# Editing a nanobody against a Bacillaceae NUDIX protein

The target is a NUDIX domain-containing protein from Bacillaceae: MKLTKNNGREFLNFISISEEEIVDYLPLAGSFAVIKCEGKYLMCYNIWRKQWELPAGRREGDETPKECAIRELFEETGQIVSDLDFKGLLKFQKTISGEVGYNPVYFTEMVRLQPHT

The starting binder is a nanobody, numbered sequentially along its chain: QVQLVESGGGSVQAGGSLRLSCAASGVTSSIKVMGWFRQAPGKQREFVAAISIGNGRTYYADSVKGRFTITRDNAKNTMYLQMDSLKPEDTAVYYCNALVELRRNVQENYWGQGTQVTVSS

Folding the sequences together gives this model.
């Protein structure tokens, strides 16, 4: 499990909570959509950071963290899922400011990926 | 198991319309998303449109937005694709797709056999 990146944030720990408890953790950063297929994890290439990353992004409008994860998965990989299972929060600390933040993490397995466009 | 049967394909002049149907049978209560993909000769199968069964949210490829409309008859487990303003570039075999939840946290795609759409200039 690769949880930290040298992008101005340091991974602190993973917090196992119920989805209803998310409201107790602020600020929420972008949601992650973790897809397992054929024993491997689906990654997308970030052209600005020049690396492979899990699908993720910031919430838009009034969407929930789950709705955000589902939307970002579609936007970044073309994969459409019906639902995702909440797994917990990635807690991080910004290296310069010291501010703490949380990334909701969502998961499903797909037996086979949909064709990519 | 889920079975998908497409119908409604055919030949039409550019600017015309066609309506595709996809009937689902089998364990249809496990279907969570239905959609359409297409494959033109010499190309990879590409996404066209999808509809989520639970919340009715629709998804469209950029190339078909504003011209194609996906709908579903909940009572009949049948999905439709209304294709208007057809272009020769829409010529392809169209495949019905269903995303099925096999069990918690495990999803699988099922496919129909395909129906040919041909758009003449």

All structures and outcomes here are computed predictions, and none has been tested experimentally.

1. Do Leu99→Arg and Glu108→Tyr, in the binder's CDR3, cost us anything in binding? Yes, the predicted loss is large. In the starting design, Leu99 rests against target Val81 and Ser82, and Glu108 against target Val111. The candidate has no reliable docked position. Putting a charge beside a valine may be costly, but the edits cannot be judged separately.

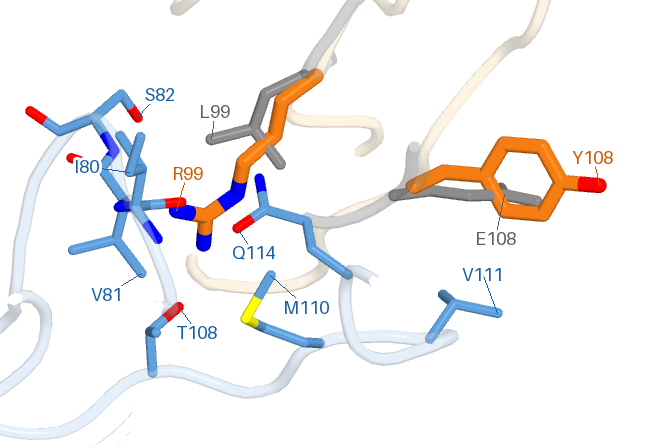
Leu99→Arg and Glu108→Tyr overlaid on the earlier pose near target Val81, Ser82 and Val111, with old side chains gray, new ones orange and target residues blue. These views use one predicted model apiece and draw its polar contacts as dashes; a bond that most other predictions lack is treated as absent in the text.

2. Would you expect Arg104→Asn and Asn105→His, in CDR3, to destabilise the complex? No, predicted stability stays about the same. Arg104's salt bridge to target Asp85 disappears, and His105 keeps only a backbone hydrogen bond to target Thr108, losing Asn105's bonds to target Asp85 and Glu109. The contacts do not explain why this is tolerated. The starting design remains the parent sequence.

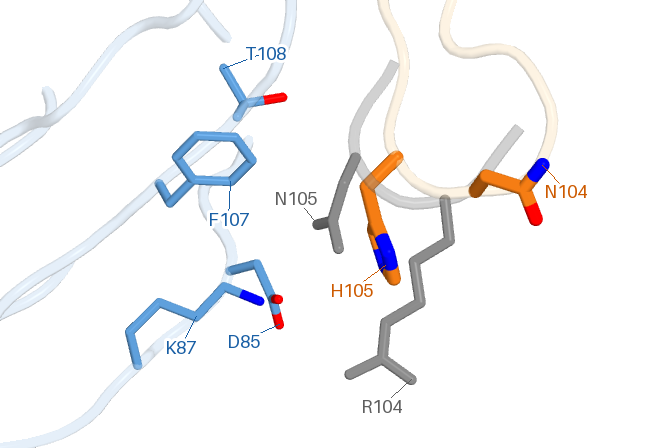
Arg104→Asn and Asn105→His beside target Asp85, Lys87, Phe107 and Thr108.

3. Does Gln107→Ser, in CDR3, make a stronger binder than the parent sequence, or a weaker one? A stronger one, by prediction. Serine gives up glutamine's hydrogen bonds to target Ser82, Asp83 and Thr108 but keeps the backbone pairing with target Glu109 and Val111. Binder Val33 gains contact with target Val81, so a smaller side chain may let the surfaces settle together. This candidate becomes the parent sequence.

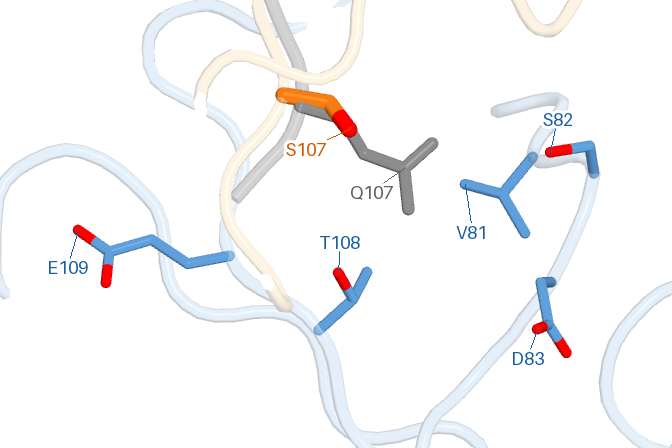
Gln107→Ser among target Val81, Ser82, Asp83, Thr108 and Glu109.

4. Does Leu99→Met impair binding? Yes, predicted binding is severely impaired. Leucine sits against target Val81, whereas with methionine the model finds no dependable pose. Both are hydrophobic, so leucine's branched shape probably matters.

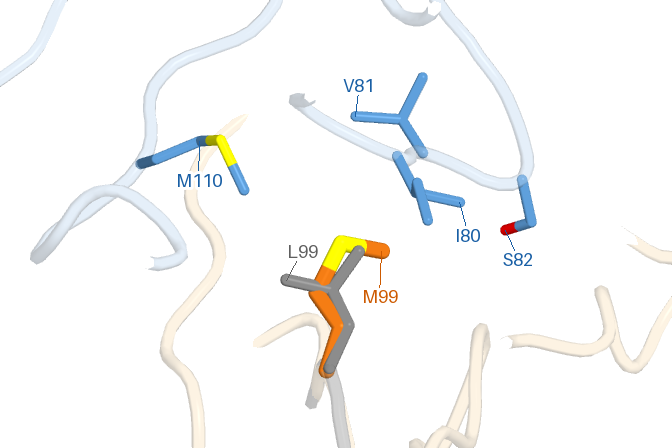
Leu99→Met near target Ile80, Val81, Ser82 and Met110.

5. Does Ser107→His cost us any binding? Yes, some is predicted to be lost. Histidine keeps the backbone pairing and adds a hydrogen bond to target Thr108. As with glutamine, extra bonding does not seem to repay the bulk.

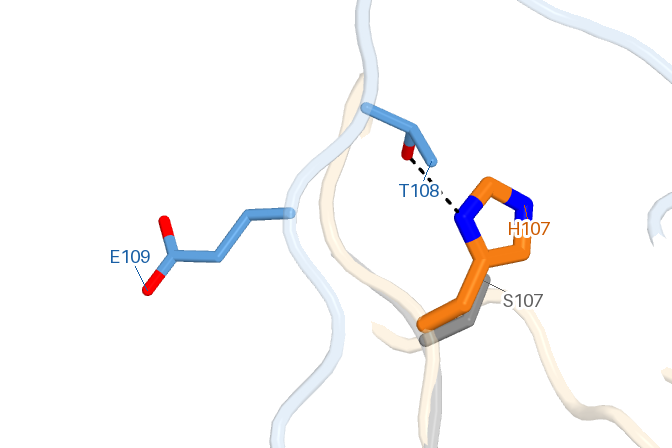
Ser107→His beside target Thr108 and Glu109.

6. Would you expect Asn105→Val to destabilise the complex? Yes, it is likely destabilised. Valine preserves the backbone bonds to target Thr108 and Glu109 and still touches target Asp85, but cannot hydrogen-bond to that carboxylate. A nonpolar group may be a poor neighbour for the charge.

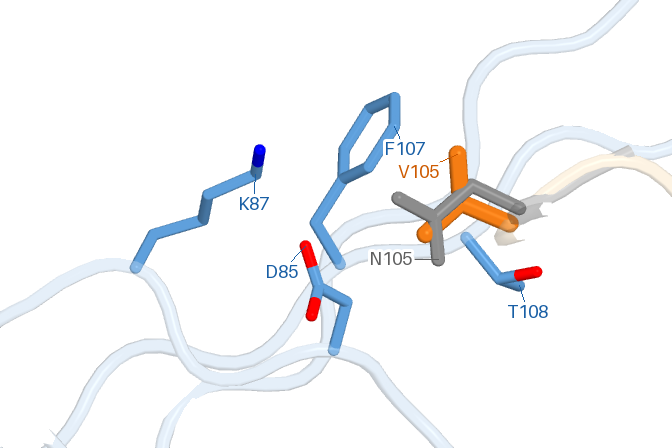
Asn105→Val beside target Asp85, Lys87, Phe107 and Thr108.

7. With Leu99→Phe and Ser107→His, is the candidate a stronger or a weaker binder than the parent sequence? A weaker one, the model predicts. The binder shifts, and Phe99 meets target Met110, Leu113 and Gln114 instead of Val81. His107 touches target Met110 and loses the backbone pairing. The larger rings may not fit the original pose, though His107 was already unfavourable alone, leaving phenylalanine's share unclear.

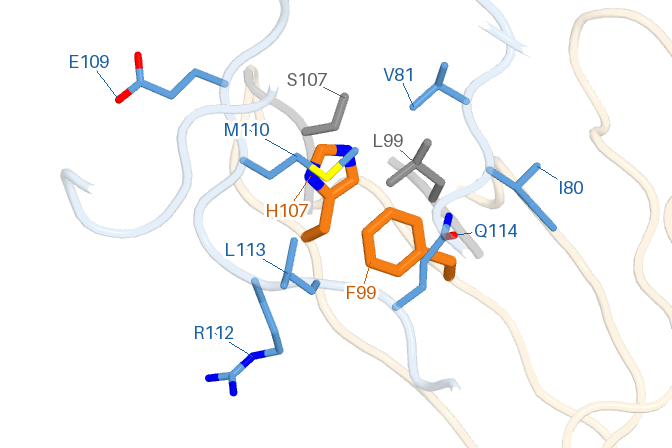
Leu99→Phe and Ser107→His near target Val81, Glu109, Met110, Leu113 and Gln114.

8. Do Val106→Asp and Asn109→Arg, in CDR3, impair binding? Yes, the predicted damage is large. In the parent sequence, Val106 lies against target Glu109, while Asn109 hydrogen-bonds to target Gln114 and the backbone of target Arg112. The candidate cannot be placed reliably. Each edit could bring like charges together, but neither is tested alone.

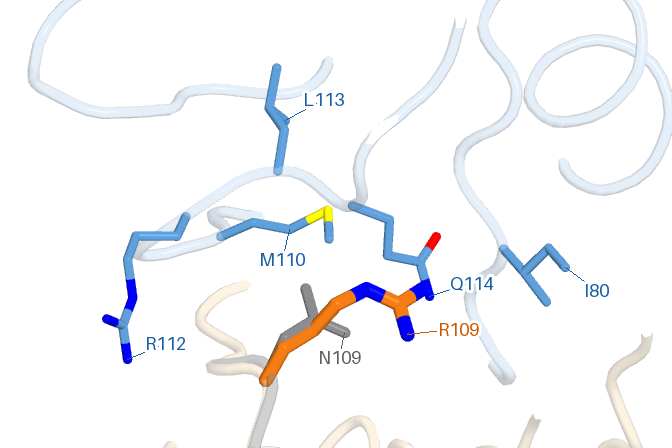
Asn109→Arg overlaid on the earlier pose near target Met110, Arg112, Leu113 and Gln114.

9. Is there a binding cost to Asn105→Arg? Yes, modelled binding falls. Arginine replaces the hydrogen bond to target Asp85 with a salt bridge, but also comes close to target Lys87. Repulsion from that lysine may outweigh the attraction.

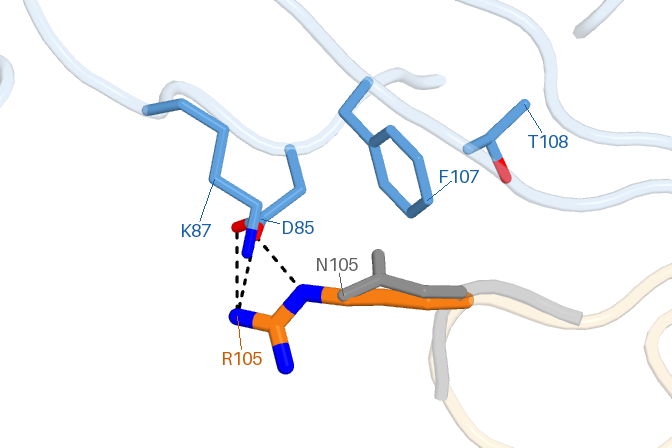
Arg in place of binder Asn105, beside target Asp85, Lys87, Phe107 and Thr108.

10. Would you expect Asn105→Asp to destabilise the complex? Yes, it is predicted to be less stable. The backbone bonds survive, but the hydrogen bond to target Asp85 gives way to neighbouring negative charges. This site seems to prefer a neutral, polar side chain, which would also fit the tolerated histidine of candidate 2.

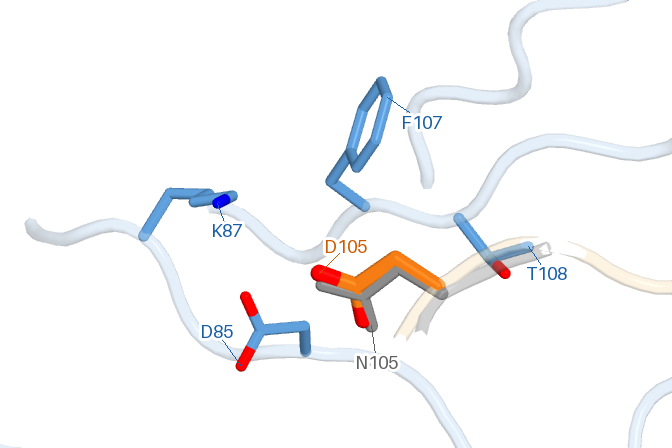
Asn105→Asp beside target Asp85, Lys87, Phe107 and Thr108.

11. Do Ser52→Ile, in CDR2, and Asn109→Leu give a stronger binder than the parent sequence, or a weaker one? A stronger one is predicted. Ile52 sits against target Ser82, which serine only grazed. Leu109 loses asparagine's hydrogen bonds but stays against target Gln114. Nonpolar packing may be worth more than those bonds, although credit cannot be divided between the edits. Both enter the parent sequence.

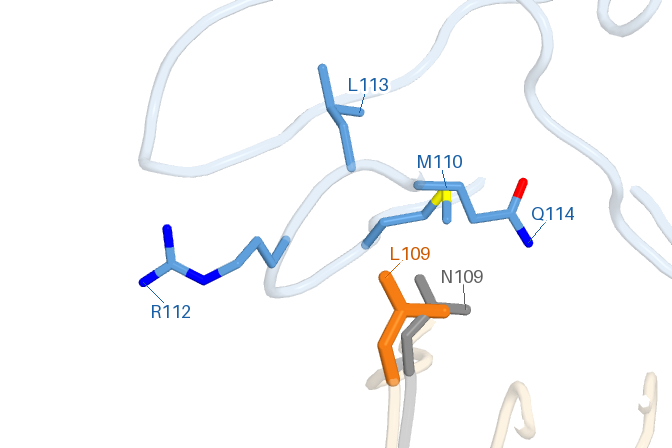
Asn109→Leu beside target Met110, Arg112, Leu113 and Gln114.

12. Does Glu108→Asp impair binding? No, it improves predicted binding. Aspartate keeps the contact with target Val111 and forms a salt bridge to target Arg112 that glutamate did not. Binder Leu109 also gains packing and a backbone hydrogen bond with that arginine. The shorter side chain apparently positions the charge better, and Asp108 joins the parent sequence.

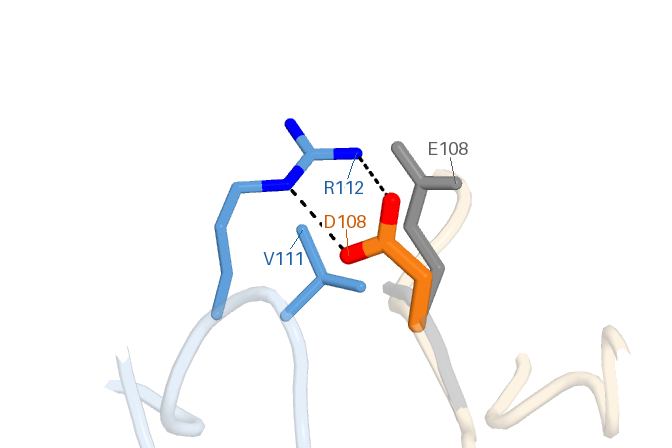
Glu108→Asp beside target Val111 and Arg112.

13. Do Asn105→Arg and Ser107→Glu cost us anything in binding? Yes, computed binding declines. Arg105 again bridges to target Asp85 while approaching target Lys87, and Glu107 makes only the backbone bonds that serine made. Arginine was unfavourable by itself earlier, so glutamate's contribution is uncertain.

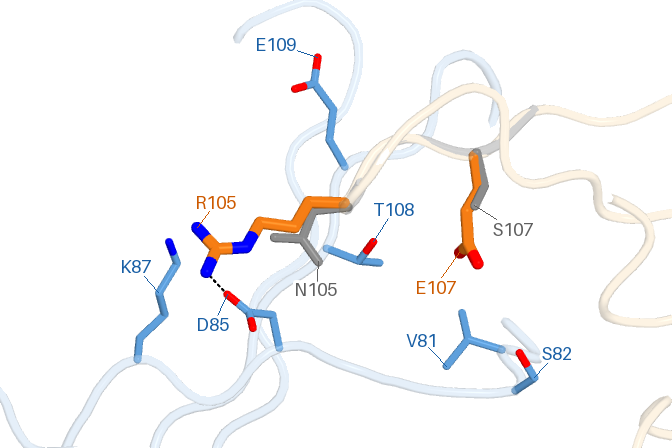
Asn105→Arg and Ser107→Glu near target Ser82, Asp85, Lys87, Thr108 and Glu109.

14. Would you expect Ala50→Val, in CDR2, to destabilise the complex? Yes, the model suggests it does. Valine presses against target Ile80, which alanine hardly reaches, while binder Leu109 loses its packing on target Arg112. The added bulk may nudge the binder away from its best fit.

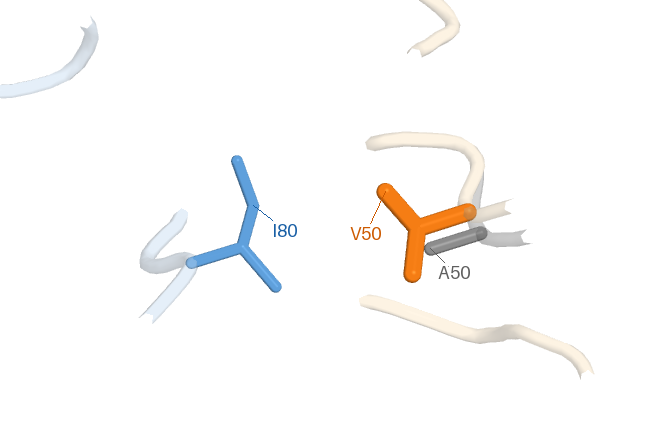
Ala50→Val beside target Ile80.

15. Do Ala50→Thr and Asp108→Glu leave the binder stronger or weaker than the parent sequence? Much weaker, by prediction. Thr50 and binder Ile52 now contact target Ile80, but Glu108 lacks the salt bridge to target Arg112, and binder Leu109 loses its hold on that residue. Undoing candidate 12 probably explains part of the drop, and crowding at position 50 may add to it.

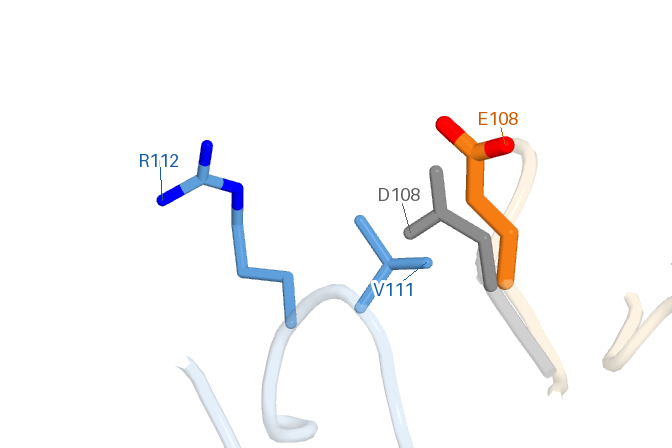
Asp108→Glu beside target Val111 and Arg112.

16. Does Asp108→Phe impair binding? Yes, predicted binding suffers greatly. Phenylalanine still touches target Val111, but the salt bridge and binder Leu109's contacts with target Arg112 vanish. Hydrophobic contact seems no substitute for a well-placed negative charge.

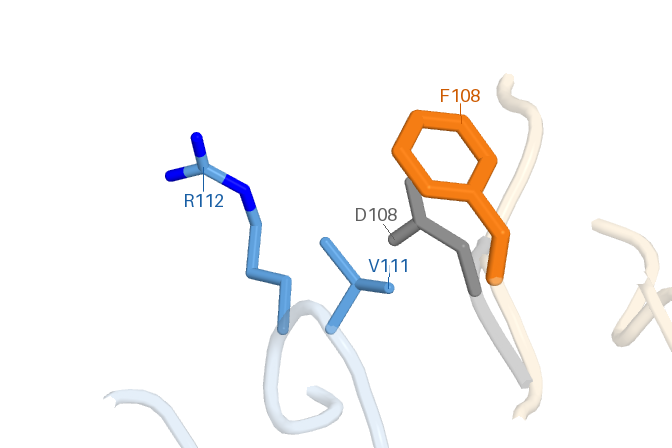
Asp108→Phe beside target Val111 and Arg112.

17. Does Lys32→Arg, in CDR1, cost us any binding? No, predicted binding holds about level. Either side chain only brushes target Ser82, so the swap probably changes little at the interface. The parent sequence keeps lysine.

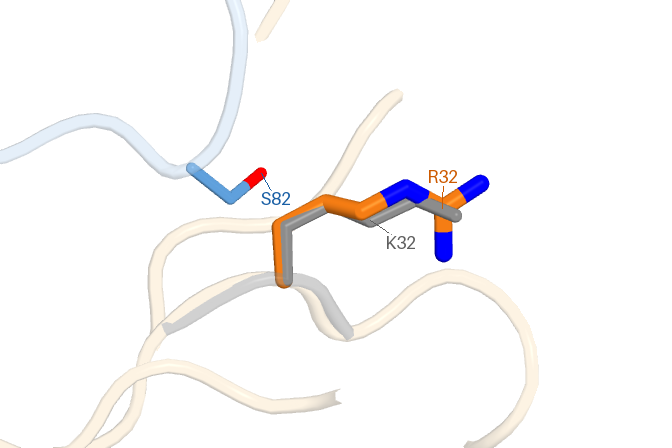
Lys32→Arg near target Ser82.

The best design overall is candidate 12, carrying Ser52→Ile, Gln107→Ser, Glu108→Asp and Asn109→Leu. Its interface is modelled with confidence, and it is predicted to bind far better than the starting design.

Its sequence is: QVQLVESGGGSVQAGGSLRLSCAASGVTSSIKVMGWFRQAPGKQREFVAAIIIGNGRTYYADSVKGRFTITRDNAKNTMYLQMDSLKPEDTAVYYCNALVELRRNVSDLYWGQGTQVTVSS

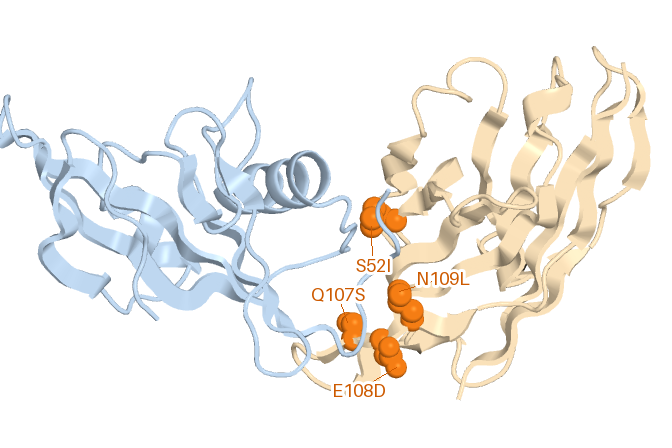
The final complex, with the target pale blue, the binder pale orange and side chains that differ from the start shown as orange spheres.

What does this target want from a binder? The predictions favor a CDR3 whose backbone, at positions 105 and 107, bonds to target Thr108, Glu109 and Val111. They favor neutral, polar asparagine at binder position 105, small serine at 107, and aspartate at 108 to engage target Arg112. Leucine at 109 and isoleucine at 52 are favored as a pair. Binder Arg104 bridges to target Asp85 but may be dispensable.

The modelled interface also rests on nonpolar contacts. Binder Val33, Phe47, Tyr59 and Leu99 cover target Phe74, Ile80 and Val81, while binder Phe37 and Trp111 meet target Pro115. Of these binder residues only Leu99 is varied, and the predictions favor leaving it alone.

They argue against extra bulk at binder positions 50 and 107, valine or a charge at 105, glutamate or an aromatic ring at 108, and the combination of Asp106 with Arg109. Against this target, an added contact is expected to help only if the surrounding fit is preserved.